# Substitutions in a nanobody against a mitomycin resistance protein

The starting design was a nanobody (VHH) directed at a bacterial mitomycin resistance protein, and its model did not settle into any reliable position on that target. All structures here were computed rather than measured, as was every judgment that a substitution increased, reduced or maintained binding.

Target sequence: MNPDKVDRSRVSTHTDLPNIGKAGAKDLELLGIHTPEQLKSQCPFEMYARLCQQTATRHDPCVIDVFISITRFINGEAPRPWWAYTAERKQVLQDKQ

Starting nanobody: EVQLLESGGGEVQPGGSLRLSCAASGFTFRTSFMSWYRQAPGKQREWVSTILVNGTTFYAESVKGRFTISRDNAKNTLYLQMSSLRAEDTAVYYCAKYEFIDSSSGDSYENPIYWGQGTLVTVKP

Predicted complex (target, then binder):
Amino acid sequence: MNPDKVDRSRVSTHTDLPNIGKAGAKDLELLGIHTPEQLKSQCPFEMYARLCQQTATRHDPCVIDVFISITRFINGEAPRPWWAYTAERKQVLQDKQ
Amino acid sequence: EVQLLESGGGEVQPGGSLRLSCAASGFTFRTSFMSWYRQAPGKQREWVSTILVNGTTFYAESVKGRFTISRDNAKNTLYLQMSSLRAEDTAVYYCAKYEFIDSSSGDSYENPIYWGQGTLVTVKP
Repeated sequence: MNPDKVDRSRVSTHTDLPNIGKAGAKDLELLGIHTPEQLKSQCPFEMYARLCQQTATRHDPCVIDVFISITRFINGEAPRPWWAYTAERKQVLQDKQ
Repeated sequence: EVQLLESGGGEVQPGGSLRLSCAASGFTFRTSFMSWYRQAPGKQREWVSTILVNGTTFYAESVKGRFTISRDNAKNTLYLQMSSLRAEDTAVYYCAKYEFIDSSSGDSYENPIYWGQGTLVTVKP
């Protein structure tokens, strides 16, 4: 769903989550995530790695940004477009001191 | 080459504790996020815990409050402190490192995760 359209009080299925369409909902089902509530304890980086392994496919790294957006949202953060998390994802994966 | 060597497994009574270690080499440990997985007999390998570069931790619901993941970047070592162990925690425990491939000339995606050999934890009934 477009993040601007997300209503926290009406979230019941995967497609009610920010940045999640039919394809994203199928990916969550493949990961064994059947309800939005189950995202509260999930690590978005582990979710991405597991999705790639289960599908034998290297998904676009922006999928990590989507998974960050939905895990943050379910834990109380306002719904935001997935590209708001790109810099954070790159820092976590590529930050060198 | 990436090498991961788990240790610290053994037999323990219900309610007991163990600390697992994973010695890592062949990559820049301090800039990698790391995980523990486990595989019980006859079951699929399941995710247990992840620690990010910045120290943020995540836990599977089944182990939350009982297991603690940590890292020592000076020793290139990942840890899993396990407490209040139960029979259902019996498994081979694996240290895991994820491969972020930024080139299309790399290996097959069937190897996006490097695994250690595993260390057996047995919780006696």

Residues are numbered sequentially along each chain, without an antibody numbering scheme. Target residues are labelled as such, and all others belong to the nanobody. Each variant was built on the incumbent, the best design up to that point, and compared with it.

## Phe58Tyr + Phe100Tyr

Phe58Tyr + Phe100Tyr was predicted to strengthen binding greatly, and this variant became the incumbent. The nanobody now had a defined position, with Tyr58 in CDR2 lying against target Gln42, Cys43 and Pro44, and Tyr100 in CDR3 against target Leu93. Each substitution kept an aromatic ring and added a hydroxyl, which may suit a partly exposed surface. Neither hydroxyl showed a hydrogen bond to the target, however, and their separate contributions were unknown.

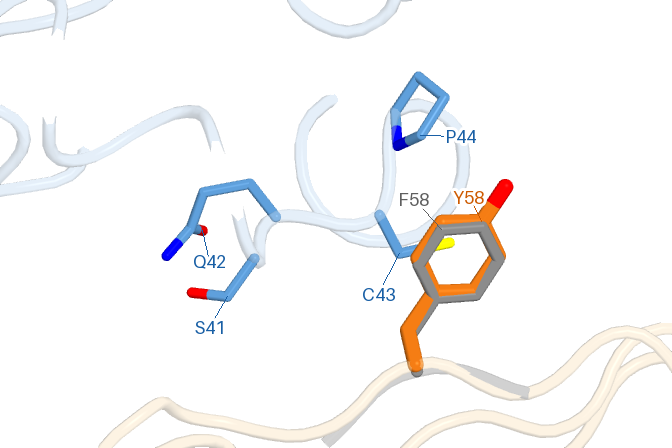
Phe58Tyr is shown with the old side chain in gray, the new one in orange, and target Ser41, Gln42, Cys43 and Pro44 in blue. Only one of the repeated predictions is pictured each time, with dashes for its possible hydrogen bonds; the text follows the consensus of the predictions, so the two can differ.

## Thr50Ile + Tyr98Asn

With Thr50Ile + Tyr98Asn, predicted affinity was far lower. In the incumbent, Thr50 in CDR2 touched target Cys43 and Tyr98 in CDR3 covered target Ala49, whereas the variant could not be placed reliably. A short, polar asparagine probably could not replace the ring over the alanine's methyl group, although the bulkier isoleucine may also have interfered.

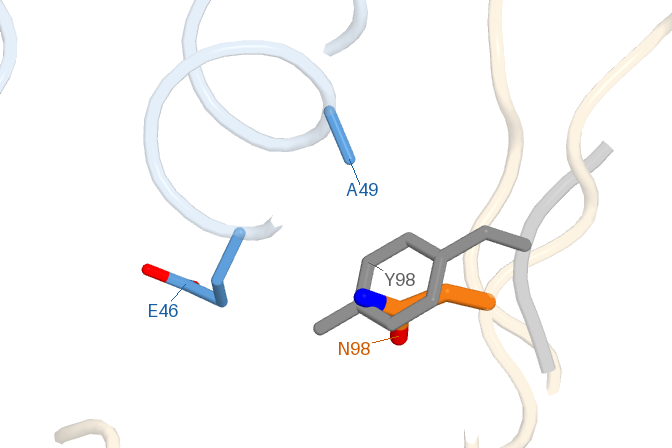
Tyr98Asn is shown with target Glu46 and Ala49.

## Thr31Glu + Tyr109Leu

Thr31Glu + Tyr109Leu was predicted to diminish binding. In CDR1, Thr31 had rested on target Asp95, while Glu31 touched target Gln94 instead, perhaps because the acidic side chains repelled each other. In CDR3, Leu109 kept the tyrosine's contacts with target Thr57 and Arg58 and added target Cys52, but a main-chain hydrogen bond with target Ala56 disappeared. Either substitution could have been responsible.

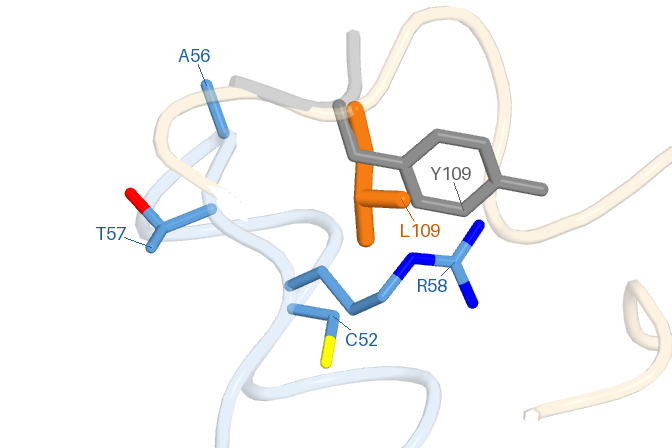
Tyr109Leu appears with target Cys52, Ala56, Thr57 and Arg58.

## Thr28Glu + Thr31His

The CDR1 pair Thr28Glu + Thr31His lowered predicted affinity. Position 28 made no lasting contact with the target before or after, and His31 gave up the threonine's contact with target Asp95 without forming another. That loss was a plausible cause, though an indirect effect of the new charge at position 28 could not be excluded.

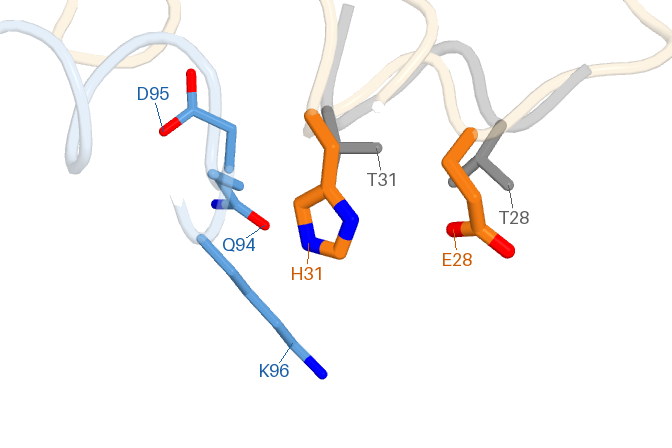
Thr31His and Thr28Glu are drawn with target Gln94, Asp95 and Lys96.

## Pro112Tyr

Pro112Tyr was predicted to destabilize the complex severely. This CDR3 proline had fitted against target Cys52 and Gln53, but the tyrosine found no stable partner. The nanobody shifted, and Tyr100 gained a hydrogen bond to the backbone of target Phe45 and contact with target Tyr48, which did not compensate. Because proline restricts the backbone, replacing it may have cost loop shape as well as direct packing.

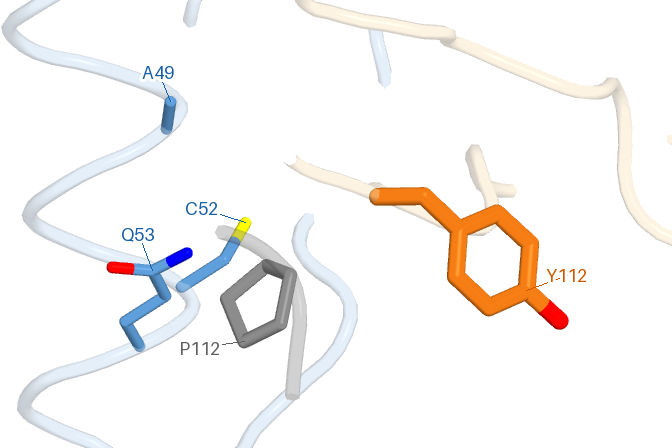
Pro112Tyr is shown with target Ala49, Cys52 and Gln53.

## Thr31Tyr + Leu52Met

For Thr31Tyr + Leu52Met, predicted affinity fell sharply. Thr31 had contacted target Asp95, and Leu52 in CDR2 had leaned on target Phe45, but the variant had no dependable binding geometry. Flexible methionine may have matched the phenyl ring less well than branched leucine, or tyrosine may have been too large at position 31.

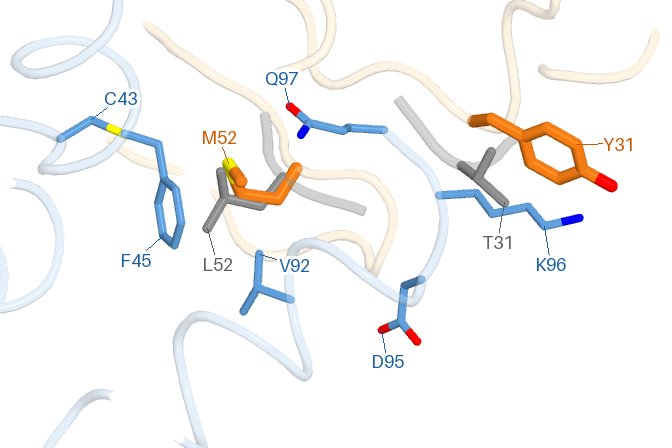
Leu52Met and Thr31Tyr appear with target Cys43, Phe45, Val92, Asp95, Lys96 and Gln97.

## Tyr59Leu + Ser108Tyr

Tyr59Leu + Ser108Tyr was predicted to weaken binding greatly, and the nanobody's position became uncertain. Tyr59 in CDR2 had only grazed target Ser41, as Ser108 in CDR3 had target Ala56. Such marginal contacts did not explain so large an effect, and it could not be assigned to either substitution.

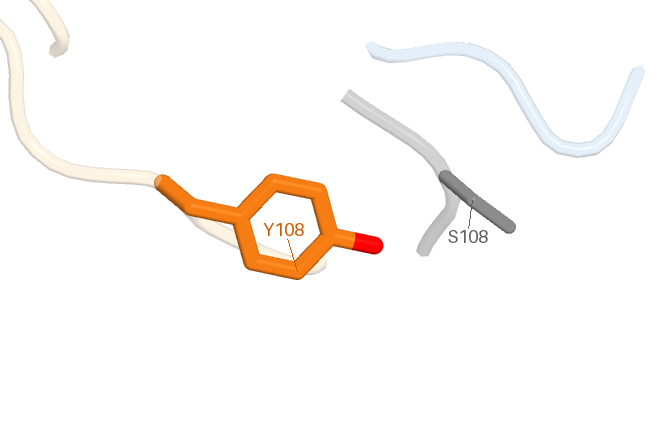
Ser108Tyr is shown with the old binder superimposed on the new pose and no target residue near enough to draw.

## Asp107Ser + Pro112Lys

Predicted affinity with Asp107Ser + Pro112Lys, both in CDR3, was much lower, and no reliable arrangement emerged. Asp107 had shared a main-chain hydrogen bond with target Arg58, and Pro112 had met target Cys52 and Gln53. Serine could in principle keep a main-chain bond, but the pair made the loop more positive near an arginine and removed the proline's restraint. Either effect might have contributed.

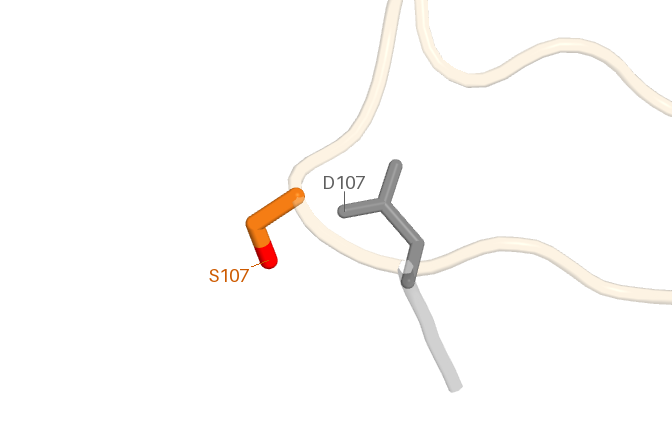
Asp107Ser is shown with the old binder overlaid on the new pose and no target residue within drawing range.

## Tyr98Glu

Tyr98Glu was predicted to diminish binding drastically. The ring that had covered target Ala49 was gone, and the model no longer located the nanobody with confidence. A carboxylate is a poor partner for a methyl group, and nearby target Glu46 may also have repelled it. This single substitution supported the inference that position 98 needed a large, uncharged side chain.

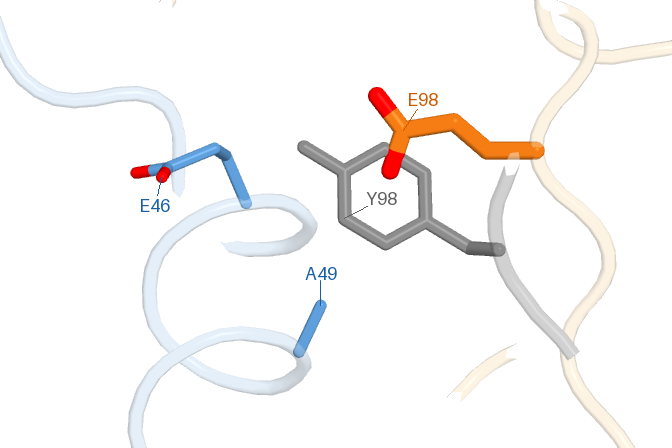
Tyr98Glu is drawn with target Glu46 and Ala49.

## Tyr58Trp

Tyr58Trp gave lower predicted affinity than the incumbent. Tryptophan retained the contacts with target Gln42, Cys43 and Pro44, reached target Phe45, and donated a hydrogen bond to the backbone of target Gln42. The contacts therefore did not explain the decline: a side chain can touch more of the target without improving the design.

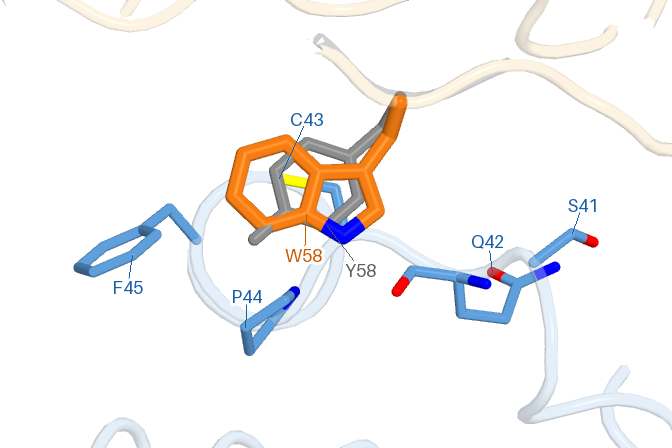
Tyr58Trp appears with target Ser41, Gln42, Cys43, Pro44 and Phe45.

## Val53Pro + Asn111Val

Val53Pro + Asn111Val was predicted to stabilize the complex, and both substitutions were carried forward. In CDR2, Val53 had just brushed target Val92, and Pro53 made no persistent contact. In CDR3, Asn111 had lacked a steady partner, whereas Val111 sat against target Tyr48 and Ala49, a plausible match of nonpolar surfaces.

The nanobody also moved. Phe33 gained contact with target Val92, and Tyr100 met target Phe45 and hydrogen-bonded to its backbone, while Pro112 left target Gln53. Valine offered the more visible explanation, but proline could have contributed by reshaping CDR2.

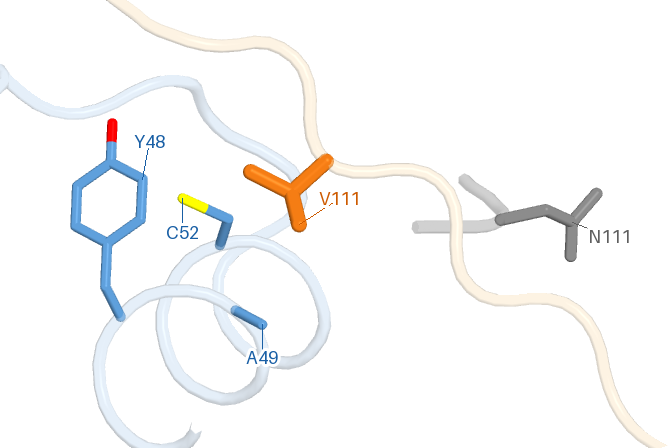
Asn111Val is shown with target Tyr48, Ala49 and Cys52, with the old binder superimposed on the new pose.

## Tyr100Phe

Tyr100Phe left predicted affinity essentially unchanged, so the incumbent kept its tyrosine. Phenylalanine preserved the packing against target Phe45, Tyr48 and Leu93 and added target Ile64. The hydrogen bonds to target Phe45 and Lys96 were lost, as was the contact of framework Trp47 with target Ser41. Extra nonpolar packing may have offset these losses, suggesting that the hydroxyl was dispensable here.

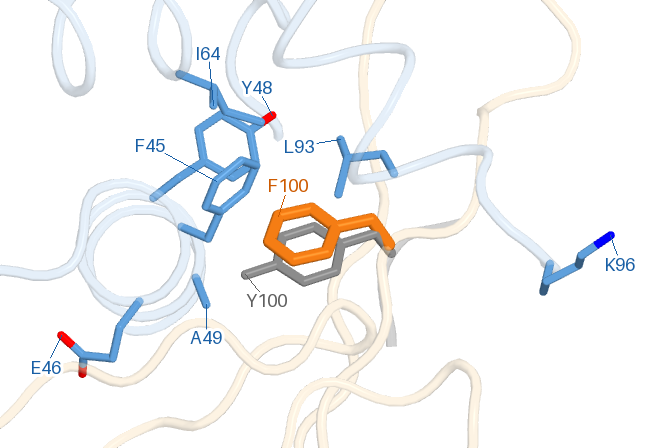
Tyr100Phe is drawn with target residues including Phe45, Tyr48, Ile64, Leu93 and Lys96.

## Arg30His + Thr50Tyr

Arg30His + Thr50Tyr was predicted to weaken binding. Position 30 in CDR1 had no lasting target contact in either form. Thr50 had touched target Cys43, whereas Tyr50 reached target Pro44 and Phe45 and hydrogen-bonded to target Arg72 and Glu88.

The nanobody shifted and formed further contacts, including a main-chain hydrogen bond between Trp47 and target Ser41. However, Phe33 separated from target Leu93, Trp47 from target Glu46, and Leu52 from target Phe45. The large ring may have displaced packing that was worth more than the new polar interactions.

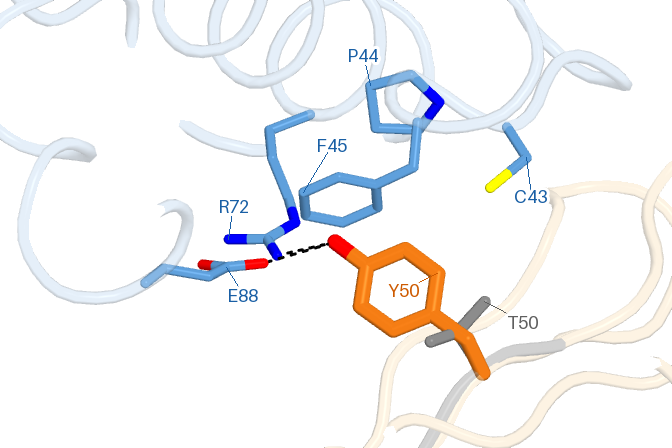
Thr50Tyr appears with target Cys43, Pro44, Phe45, Arg72 and Glu88, with the old binder overlaid on the new pose.

## Tyr109Arg

With Tyr109Arg, predicted affinity dropped steeply. In this incumbent, Tyr109 nestled among target Tyr48, Pro61, Ile64 and Leu93, hydrogen-bonding through its side chain to target Arg89 and through its backbone to target Tyr48. Arg109 instead made only main-chain hydrogen bonds with target Thr57 and Arg58, and neighbouring Glu110 lost its salt bridge to target Arg58. New packing by Tyr100 and Val111 did not compensate. A positive side chain was probably ill suited to a largely nonpolar site bordered by an arginine.

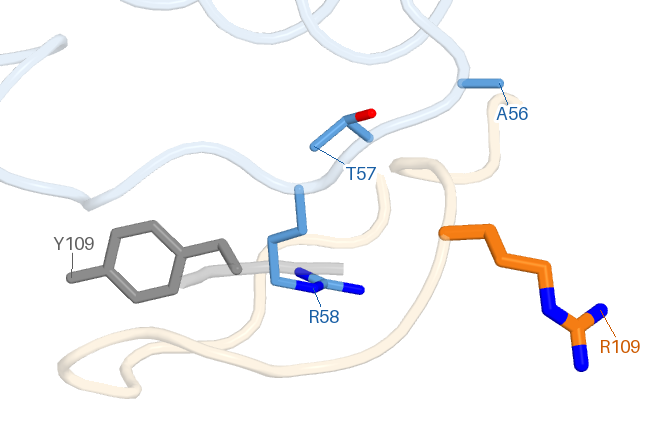
Tyr109Arg is shown with target Ala56, Thr57 and Arg58, with the old binder superimposed on the new pose.

## Phe33Leu

Phe33Leu in CDR1 was predicted to boost binding and became part of the incumbent. Leucine kept the contacts with target Phe45 and Leu93 but not target Val92, while Tyr100 gained contact with target Ile64. The smaller hydrophobic side chain may have let the CDR3 ring settle more closely into the patch they shared.

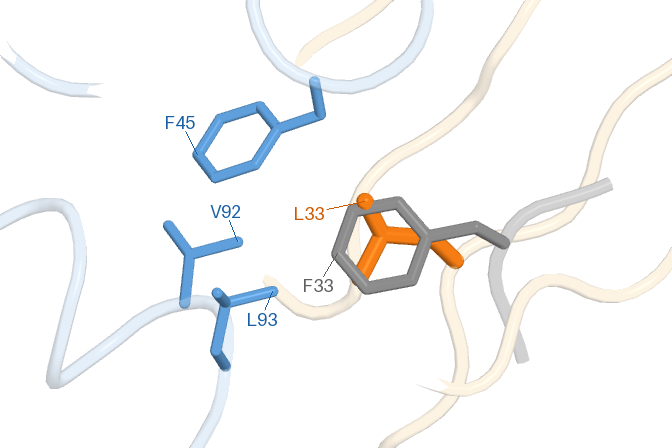
Phe33Leu is drawn with target Phe45, Val92 and Leu93.

## Ser103Glu

Ser103Glu in CDR3 was predicted to destabilize the complex. Serine had made glancing contact with target Arg58, but glutamate formed neither a salt bridge nor any other steady contact, and Tyr100 lost target Ile64. The substitution may have disturbed the loop, and placing an acid near an arginine was not enough to pair them.

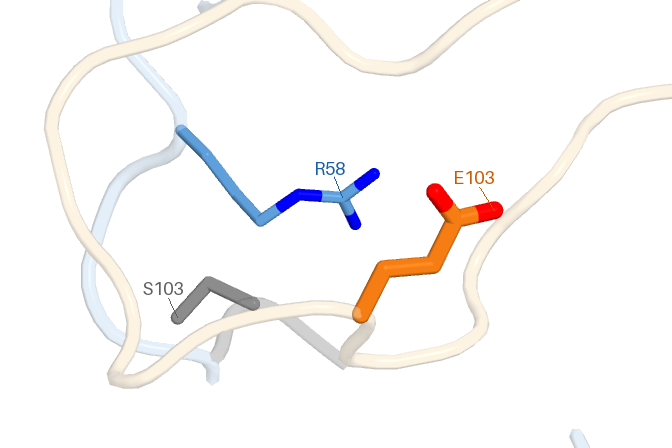
Ser103Glu appears with target Arg58.

## Tyr100Phe + Ser108Tyr

For Tyr100Phe + Ser108Tyr, predicted affinity was higher, making this variant the incumbent. Phe100 gave up the hydrogen bond to target Phe45, kept its packing against target Phe45, Ile64 and Leu93, and added target Tyr48. Ser108 had rested on target Arg58, and Tyr108 both lay against it and hydrogen-bonded to it. In the framework, Trp47 gained target Gln42, while Lys64 touched target Ser41 and hydrogen-bonded to the backbone of target Lys40.

Tyrosine can offer arginine both a flat ring and a hydroxyl, and Tyr100Phe alone had been neutral, which hinted at a role for Tyr108. That comparison preceded Phe33Leu, however, so it did not settle the credit. Ser108Tyr had also appeared in a much poorer variant with Tyr59Leu, so its value may have depended on context.

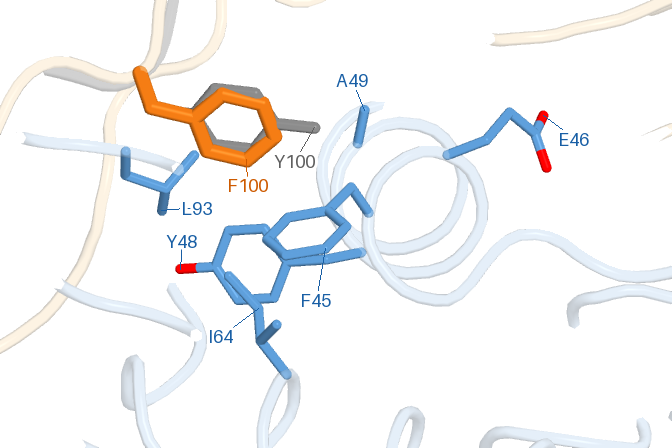
Tyr100Phe is shown with target Phe45, Glu46, Tyr48, Ala49, Ile64 and Leu93.

## Phe100Met + Tyr108Lys

Phe100Met + Tyr108Lys was predicted to weaken binding severely. Met100 kept target Phe45 and Leu93 but exchanged target Tyr48 and Ile64 for target Ala49. Lys108 lost the tyrosine's hydrogen bond and only skimmed target Ala56, Thr57 and Arg58. As the nanobody moved, Tyr37 gained a hydrogen bond to target Glu46, but Lys64 lost its contacts and Tyr109 its backbone bond to target Tyr48. Losing the ring at position 100 and putting a positive charge near target Arg58 were both plausible causes.

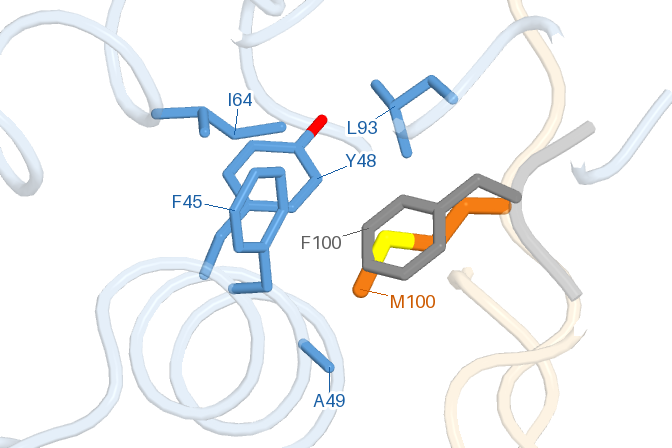
Phe100Met is drawn with target Phe45, Tyr48, Ala49, Ile64 and Leu93.

## The final design

The best design overall was the incumbent produced by Tyr100Phe + Ser108Tyr, with far higher predicted affinity than the start and a confidently modelled interface. It carried Phe33Leu + Val53Pro + Phe58Tyr + Ser108Tyr + Asn111Val, position 100 having returned to its original phenylalanine.

Final nanobody: EVQLLESGGGEVQPGGSLRLSCAASGFTFRTSLMSWYRQAPGKQREWVSTILPNGTTYYAESVKGRFTISRDNAKNTLYLQMSSLRAEDTAVYYCAKYEFIDSSSGDYYEVPIYWGQGTLVTVKP

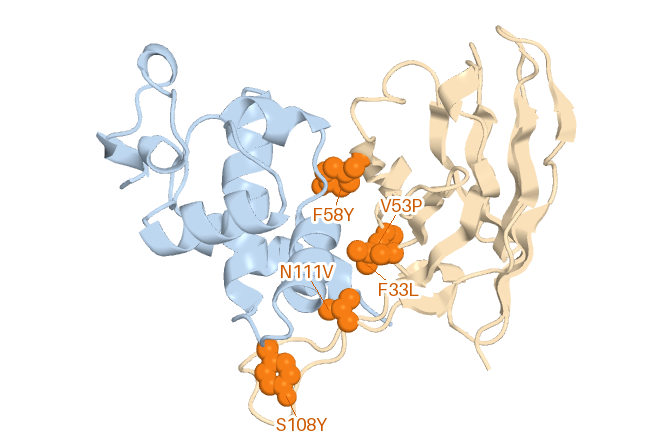
The final complex is shown with the target in pale blue, the nanobody in pale orange, and side chains that differ from the start as orange spheres.

## What this target wants from a binder

The predictions favored hydrophobic coverage of the helical surface formed by target Phe45, Tyr48, Ala49, Ile64 and Leu93. CDR3 supplied much of it, with tyrosine at position 98, an aromatic ring at 100, valine at 111, and a tyrosine at 109 that also hydrogen-bonded to target Arg89. Leu33 and Leu52 completed the packing around target Phe45, with leucine preferred over phenylalanine at 33.

Around this core, the favored design placed Tyr108 against target Arg58, and Trp47, a small Thr50, Tyr58 and Lys64 along the target stretch from Lys40 to Glu46. Tyr58, Tyr108 and Val111 each arrived with a second substitution, so their individual benefits remained inferences.

The predictions disfavored glutamate at 98 or 103, arginine at 109, tryptophan at 58 and replacement of Pro112. Paired variants also cautioned against enlarging Thr31 or Thr50 and against giving up the rings at 100 and 108. Overall, they favored side chains that fitted the nonpolar surface while preserving their neighbours' packing, and added hydrogen bonds alone did not ensure higher predicted affinity.